# Reading a designed binder round by round, one replacement at a time

## The two chains

Our target is an Immunity MXAN-0049 protein domain-containing protein from Sphingomonadaceae, and the stretch shown may be one domain of it: MAPLNSIKDHEPPQCYITAKSYKSLASLISLNGLLAVDERMKAIIERLEPGIHQLFPIEIRMPRGKLYPKQYHLLVVGQDIDAFSPEKSEEGSYRSYGPEYSGYYTLIDSKKEISGLAFSKTAFGRAHLWRERALNGKLTCLSDQLEAEAVKAGLRLPKHYRMMEVSP

Facing it is a 78-residue minibinder, and this is the sequence we begin with: GIFAINNQADAIKGIIIPLPISIVRIPIRTYLPRPRPPRRGRRRYRVRREGNRVVFEIDEGSEDSFEDLLEDARELLQ

Here is the predicted structure of the unmutated complex.
Amino acid sequence: MAPLNSIKDHEPPQCYITAKSYKSLASLISLNGLLAVDERMKAIIERLEPGIHQLFPIEIRMPRGKLYPKQYHLLVVGQDIDAFSPEKSEEGSYRSYGPEYSGYYTLIDSKKEISGLAFSKTAFGRAHLWRERALNGKLTCLSDQLEAEAVKAGLRLPKHYRMMEVSP
Amino acid sequence: GIFAINNQADAIKGIIIPLPISIVRIPIRTYLPRPRPPRRGRRRYRVRREGNRVVFEIDEGSEDSFEDLLEDARELLQ
Repeated sequence: MAPLNSIKDHEPPQCYITAKSYKSLASLISLNGLLAVDERMKAIIERLEPGIHQLFPIEIRMPRGKLYPKQYHLLVVGQDIDAFSPEKSEEGSYRSYGPEYSGYYTLIDSKKEISGLAFSKTAFGRAHLWRERALNGKLTCLSDQLEAEAVKAGLRLPKHYRMMEVSP
Repeated sequence: GIFAINNQADAIKGIIIPLPISIVRIPIRTYLPRPRPPRRGRRRYRVRREGNRVVFEIDEGSEDSFEDLLEDARELLQ
């Protein structure tokens, strides 16, 4: 697919129109499954992992055309890592897709708390932000350092759950 | 240590307009090439081409990922 540089330079920003009004949004949000971050969260991510992720400006609009007054960017997480360790995870914490799709798993209930999942430190290493490949893009993982820097800066994060780190 | 976010939990419902074509060409690093499982259930969005853009209207309750949308957009531009 050829680049469209002249079109990119003049394309309008993306717009997400929320179903209801919000007075305050978190610094990392899910727009119906698409991740977006405000400027402060964007700055932390780019500092910790420069050149790895991509960020595209998006306007958040609300009912009656009201613009949410802070800039957000769609976050395309630029690394997809196979760190999930089902063998060391708690029984019943995940489901398989069956033998035809070996190495892929899913959450038991996408709207409940996530617990009991284990991740290999050898596999994710020094990564700070990735999509877990074994969970088919449904789970985004953060390092302790990324979470701690966001919290120390006073940024709101969505619900997030500590996972088990295993070795190897 | 490590924390996890479920991309679908507590999602802000709405629609995205427009989705520029340039987004669909971003390489996503893949550790191992293996076939992805087929989607479960119905596609919960409509997709159409508007010139050099792909427009997605994402229904409430969609479980499709950004990667799924990018793949559909690539197919439309073939």

Everything here, structures and binding outcomes alike, is computed, not measured, so take each binding effect as a prediction.

Now the site. The binder's first strand, I2 to N6, runs along target strand residues T140 to L142 and Y161 to M163, trading backbone hydrogen bonds. Its side chains meet a largely greasy surface that includes the target's F119, W130 and L139, while acidic D144 and E165 sit by the binder's first residue. Further along, binder I12 nestles among target T18, Y22, I29 and L31. A second binder strand passes target C15 to I17, and two helices lean on target F56, L34 and V76. Each round starts from the best design so far.

## Round 1: E63->Q/F66->I

Two replacements arrive together. Binder E63, in a loop, makes a backbone hydrogen bond to target K138. Binder F66, on the second helix, packs against target L34, L74 and V76. What happens when they become glutamine and isoleucine?

After E63->Q/F66->I, the binder is predicted to bind about as before, and the starting design remains the best so far. Q63 has no steady contact, and I66 keeps only L34. Isoleucine is still greasy, which may be enough for this patch.

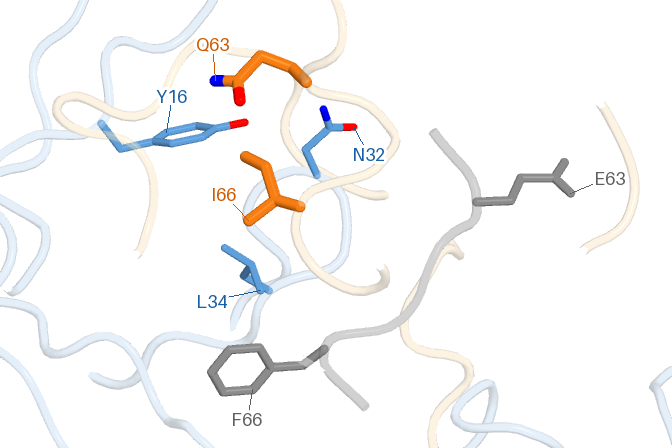
Close-up of F66->I and E63->Q, old side chains gray, new ones orange and target residues Y16, N32 and L34 blue, with the old binder laid onto the new pose. These views use one predicted model apiece and draw its polar contacts as dashes; only those that persist from model to model count as bonds in the text.

## Round 2: R53->Q/S62->T

Binder R53 sits on a strand and packs on target P12. Binder S62, in a loop, only grazes target N32. The replacements are glutamine and threonine.

Predicted result, R53->Q/S62->T against the best design so far: worse. It is set aside. The model doesn't settle on a trustworthy arrangement for either new residue, so the contacts can't tell us why, or which replacement matters.

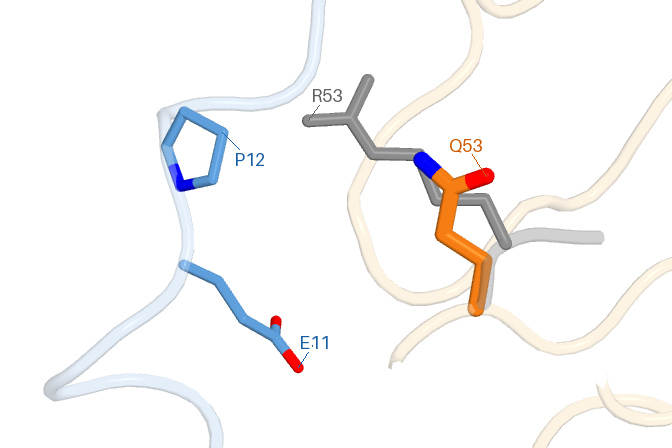
Close-up of R53->Q beside target residues E11 and P12.

## Round 3: S22->D/R74->K

Binder S22 opens the first helix and R74 lies on the second. Neither has a steady contact with the target.

Computationally, the binder carrying S22->D/R74->K is predicted to bind comparably to the best design so far, which stays in place. D22 comes just within reach of target I7, and K74 touches nothing steadily. These positions sit at or beyond the edge of the interface, which probably explains the small effect.

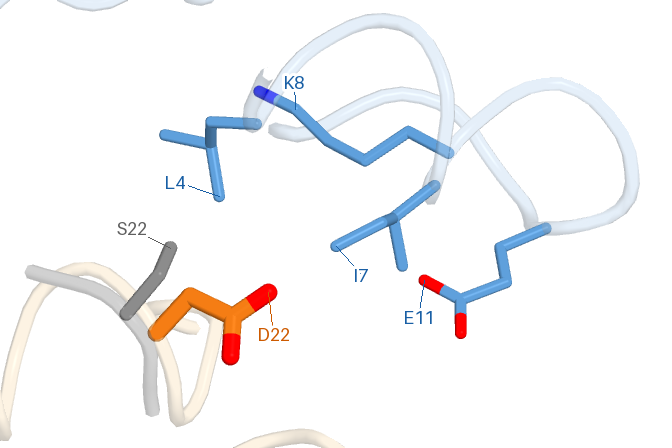
Close-up of S22->D with target residues L4, I7, K8 and E11.

## Round 4: A4->Q/A11->F

Binder A4 is in the middle of the first strand. Its small side chain packs on target L139 and M163, and its backbone pairs with Y161. Binder A11, in the following loop, packs on target N32. Glutamine and phenylalanine are both much larger than alanine.

Against the best design so far, A4->Q/A11->F is predicted to lose on binding, and it is not kept. Neither new side chain gets a reliable placement. A plausible reading is that there is little spare room for the added bulk, though the pair doesn't say at which position.

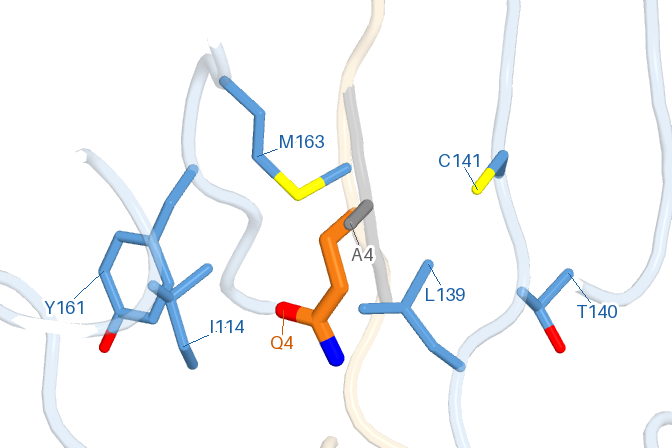
Close-up of A4->Q with target residues I114, L139, T140, C141, Y161 and M163.

## Round 5: I21->K

Binder I21 is on the first helix and has no steady contact with the target. Here a greasy side chain gives way to a charged one.

After I21->K, the binder is predicted to bind as before, so the best design so far is unchanged. K21 also stays clear of the target, which fits the flat result.

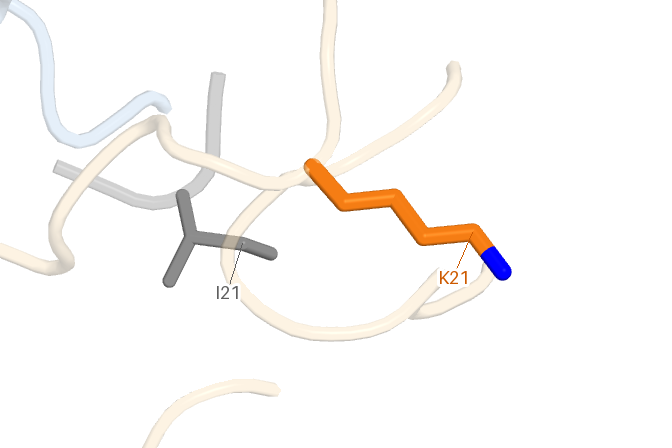
Close-up of I21->K, the old binder laid onto the new pose, with no target residue close enough to be drawn.

## Round 6: I12->M

Binder I12 is much busier. Its side chain packs on target T18, Y22, I29 and L31, and its backbone hydrogen-bonds with Y16, S30 and N32.

Predicted result, I12->M against the best design so far: equivalent. Isoleucine stays. M12 keeps those backbone bonds and all that packing, adding target Y16 and L25. Swapping one greasy side chain for another probably preserves what this pocket asks for.

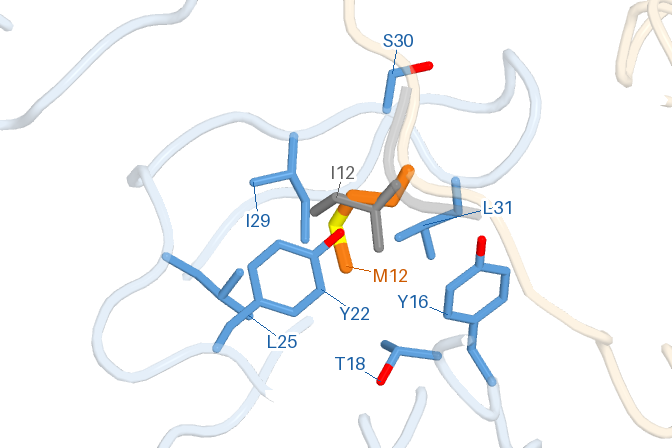
Close-up of I12->M with target residues Y16, T18, Y22, L25, I29, S30 and L31.

## Round 7: P20->K/R53->E

Binder P20, on the second strand, packs on target Q14. Binder R53 returns, still resting on target P12, this time with its charge reversed.

Computationally, P20->K/R53->E compares evenly with the best design so far in predicted binding and isn't carried forward. K20 lightly meets target E11 and Q14, while E53 makes no steady contact. Losing R53 is evidently tolerable in this combination, so its loss alone is a doubtful explanation for round 2.

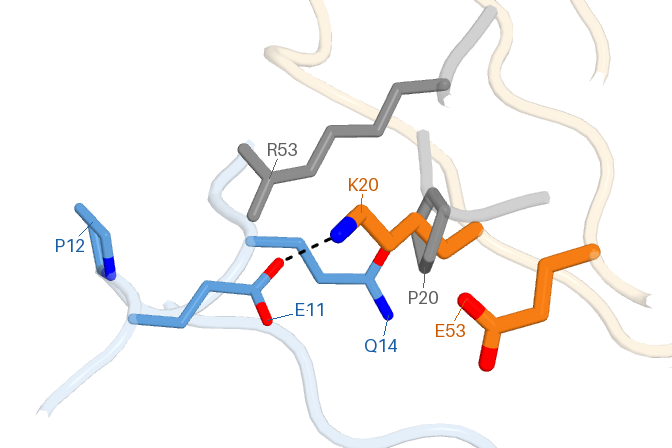
Close-up of P20->K and R53->E with target residues E11, P12 and Q14.

## Round 8: R34->V

Binder R34 sits in a loop with a full set of contacts: a salt bridge with target D82, a hydrogen bond to the backbone of G103, and packing on Y104. It also lies close to target R133, which carries the same charge.

Against the best design so far, R34->V is predicted to tie on binding, and R34 stays. The binder shifts in its modelled pose, and V34 packs only on Y104. Perhaps shedding the repulsion from R133 offsets the lost salt bridge.

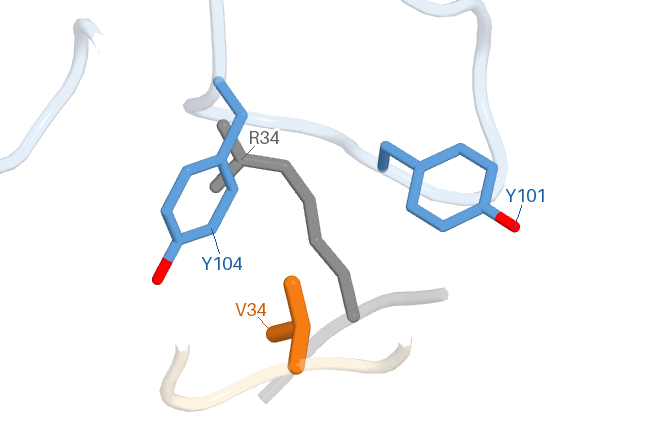
Close-up of R34->V with target residues Y101 and Y104, the old binder laid onto the new pose.

## Round 9: I16->T/I26->T

Binder I16, on the second strand, packs on target Y16 and I58. Binder I26, on the first helix, packs on target F56. Both become threonine, smaller and partly polar.

After I16->T/I26->T, the binder is predicted to bind tighter, and this becomes the best design so far. T16 makes only light contact with target C15, Y16 and I17, but T26 hydrogen-bonds with target Q54. That polar match may help, although this round can't divide the credit.

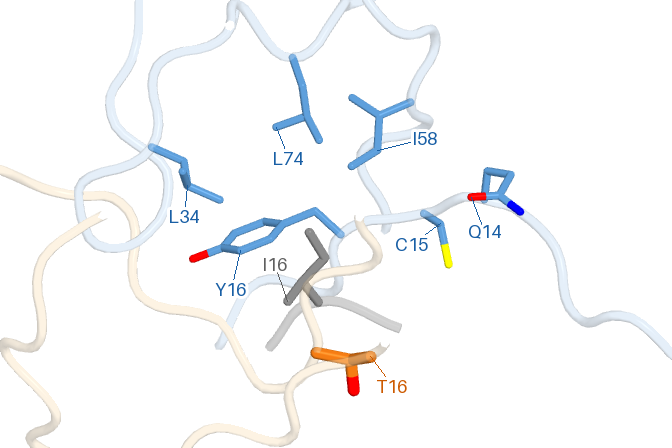
Close-up of I16->T with target residues Q14, C15, Y16, L34, I58 and L74.

## Round 10: N6->F

Binder N6, at the end of the first strand, packs on target L107 and I114. Phenylalanine offers those greasy neighbors a large aromatic ring.

Predicted result, N6->F against the best design so far: equivalent. N6 is retained. F6 holds both contacts and adds target L139, yet the extra packing brings no predicted gain, and the contacts don't show why.

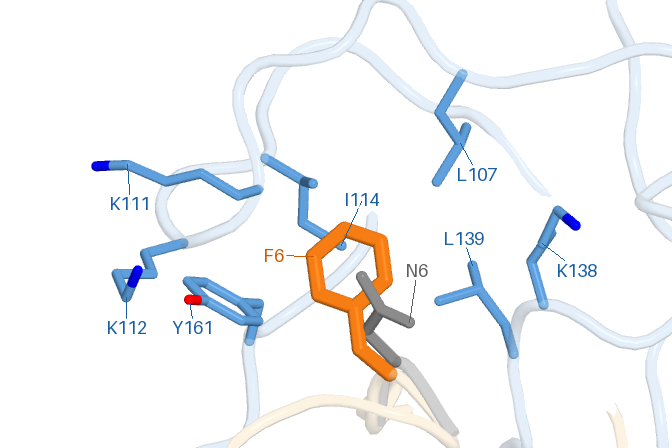
Close-up of N6->F with target residues L107, K111, K112, I114, K138, L139 and Y161.

## Round 11: K13->R/L32->V

Binder K13 pairs backbone to backbone with target A19. Binder L32, in another loop, brushes target R133.

Computationally, the binder carrying K13->R/L32->V is predicted to bind comparably to the best design so far, which stands. R13 keeps the A19 pairing, and V32 brushes target D82 instead. Both replacements preserve the character of the side chain, positive or greasy, so a small effect is unsurprising.

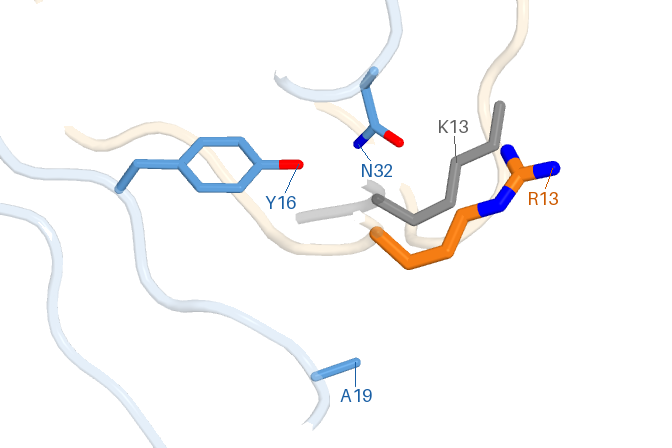
Close-up of K13->R with target residues Y16, A19 and N32.

## Round 12: R29->Y/R40->K

Binder R29, on the first helix, lies near target D80 with only slight contact. Binder R40 is in a loop without a steady partner.

Against the best design so far, R29->Y/R40->K is predicted to tie on binding and is left behind. Y29 lightly touches target D80 and R131, while K40 still has no steady contact. Little was at stake at either position, which probably accounts for the tie.

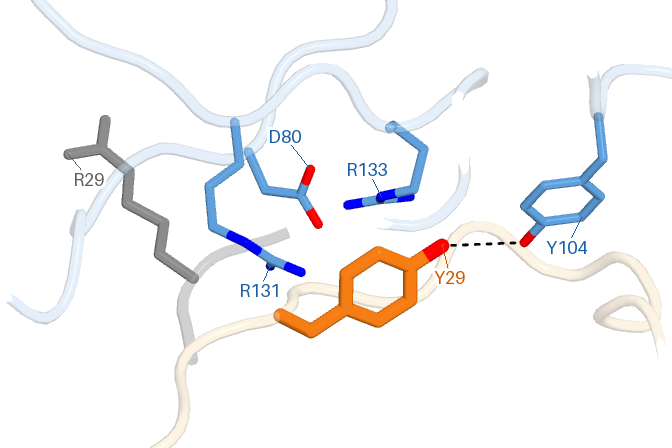
Close-up of R29->Y with target residues D80, Y104, R131 and R133, the old binder laid onto the new pose.

## Round 13: I12->M/T30->H

I12->M returns, now in the newer background and paired with a helix replacement. Binder I12 still fills its greasy pocket, and binder T30 just grazes target D80 and R133.

After I12->M/T30->H, the binder is expected to bind as before, and neither replacement is kept. M12 again packs well, and H30 gains a hydrogen bond to target D80. But binder E67 now sits near D80 too, and that like charge may cancel the benefit.

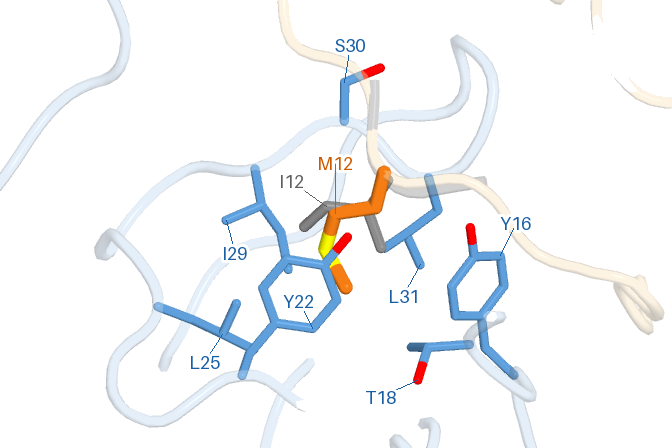
Close-up of I12->M with target residues Y16, T18, Y22, L25, I29, S30 and L31.

## Round 14: G1->R/N7->K

Binder G1 hydrogen-bonds through its backbone with target D144 and E165. Binder N7 is a hub: its side chain bonds to T140 and to the backbone of G137, and its backbone bonds with S30 and K138. Both positions receive a long, positive side chain.

Predicted result, G1->R/N7->K against the best design so far: far worse. It is dropped. No dependable placement emerges for either residue. One possible cause is K7 meeting target K138, like charge against like, but G1->R changes at the same time.

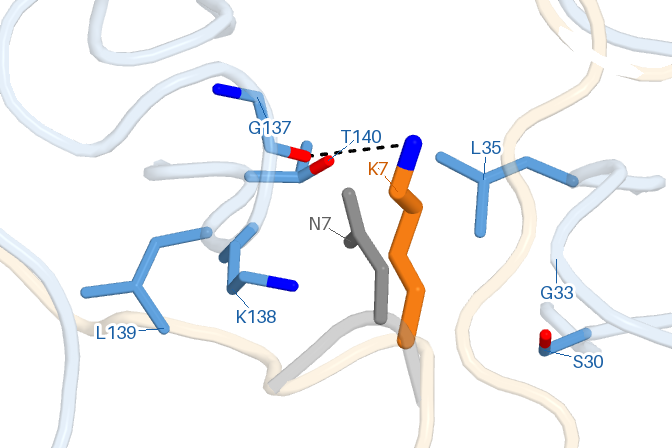
Close-up of N7->K with target residues S30, G33, L35, G137, K138, L139 and T140.

## Round 15: P18->K

Binder P18, on the second strand, packs on target Q14, C15 and I58. Lysine gives up the rigid ring.

Computationally, the binder carrying P18->K is predicted to bind far better than the best design so far, and takes its place. K18 pairs backbone to backbone with target Q14 and packs on Y16. Proline's ring limits backbone hydrogen bonding, so relieving that limit is a likely reason.

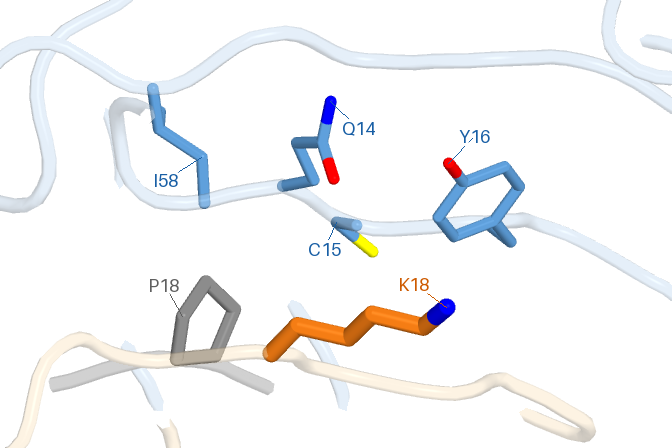
Close-up of P18->K with target residues Q14, C15, Y16 and I58.

## Round 16: Q8->M/P27->I

Binder Q8, in the loop after the first strand, skims target N32 and G33. Binder P27, on the first helix, makes a backbone hydrogen bond to target Q54.

Against the best design so far, Q8->M/P27->I is predicted to win on binding by a wide margin, and both replacements are carried forward. M8 packs on target N32. I27 packs on target V76, joined there by binder T30 and Y31. More greasy contact around V76 may drive the gain, but the two replacements aren't separated.

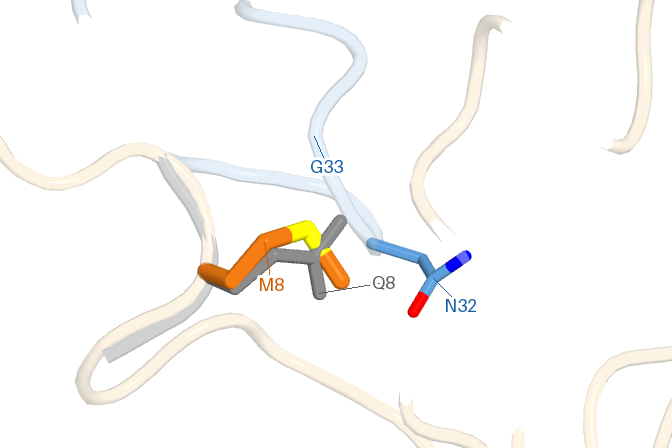
Close-up of Q8->M with target residues N32 and G33.

## Round 17: T16->I

This replacement restores the original isoleucine at position 16. In the current design, binder T16 pairs backbone to backbone with target Y16.

After T16->I, the binder is predicted to bind more loosely, so threonine stays. I16 pairs with target I17 and packs on it, but nearby binder K13 loses its hydrogen bond to N32 and G14 loses its pairing with T18. Those lost polar contacts may outweigh the added greasy one.

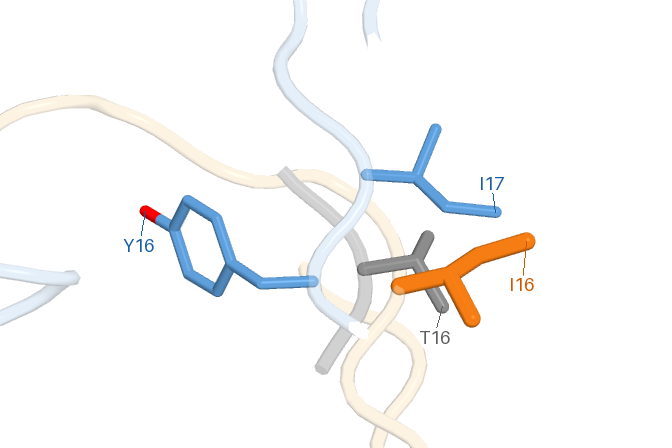
Close-up of T16->I with target residues Y16 and I17.

## The design we end with

The overall best is the design from round 16, carrying Q8->M, I16->T, P18->K, I26->T and P27->I, and it is predicted to bind far better than the start: GIFAINNMADAIKGITIKLPISIVRTIIRTYLPRPRPPRRGRRRYRVRREGNRVVFEIDEGSEDSFEDLLEDARELLQ

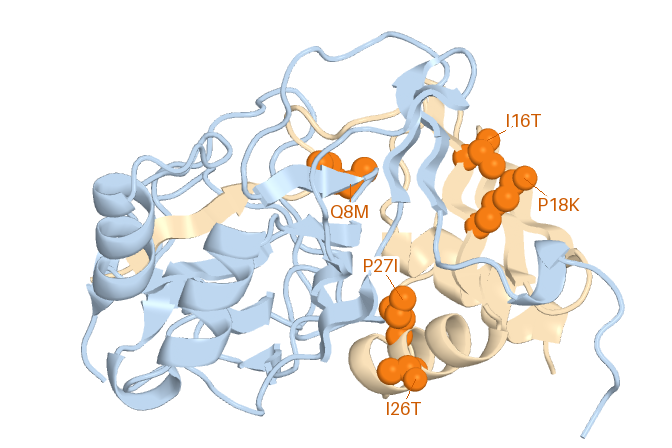
The whole final complex, target pale blue and binder pale orange, with the side chains that differ from the start shown as orange spheres.

## What this target wants from a binder

The predictions favor a first strand that pairs along target T140 to L142 and Y161 to M163. Binder I2 supplies a greasy side chain for F119, F124 and W130, and A4 a small one beside L139 and M163. Be wary of bulk at positions 4 and 11, though they were only changed together. Position 6 accepts asparagine or phenylalanine.

Keep the asparagine at 7, with its hydrogen bonds around G137 and T140, and be cautious about adding positive charge there, near target K138. The evidence is shared with the change at G1. Position 12 wants a greasy side chain, and isoleucine and methionine are predicted to serve equally well.

On the second strand, threonine at 16 is favored over isoleucine, a preference supported when that change is made alone. At 18, lysine is strongly favored over proline, also in isolation, with backbone pairing to target Q14 the likely benefit.

On the first helix, the favored design places a polar side chain at 26 near target Q54 and a greasy one at 27 against V76, but neither has been tested alone. The same doubt covers methionine at 8. Position 66 seems to suit something greasy near L34, though not necessarily aromatic. Finally, a new contact isn't automatically a gain: F6 and H30 both add one without any predicted improvement.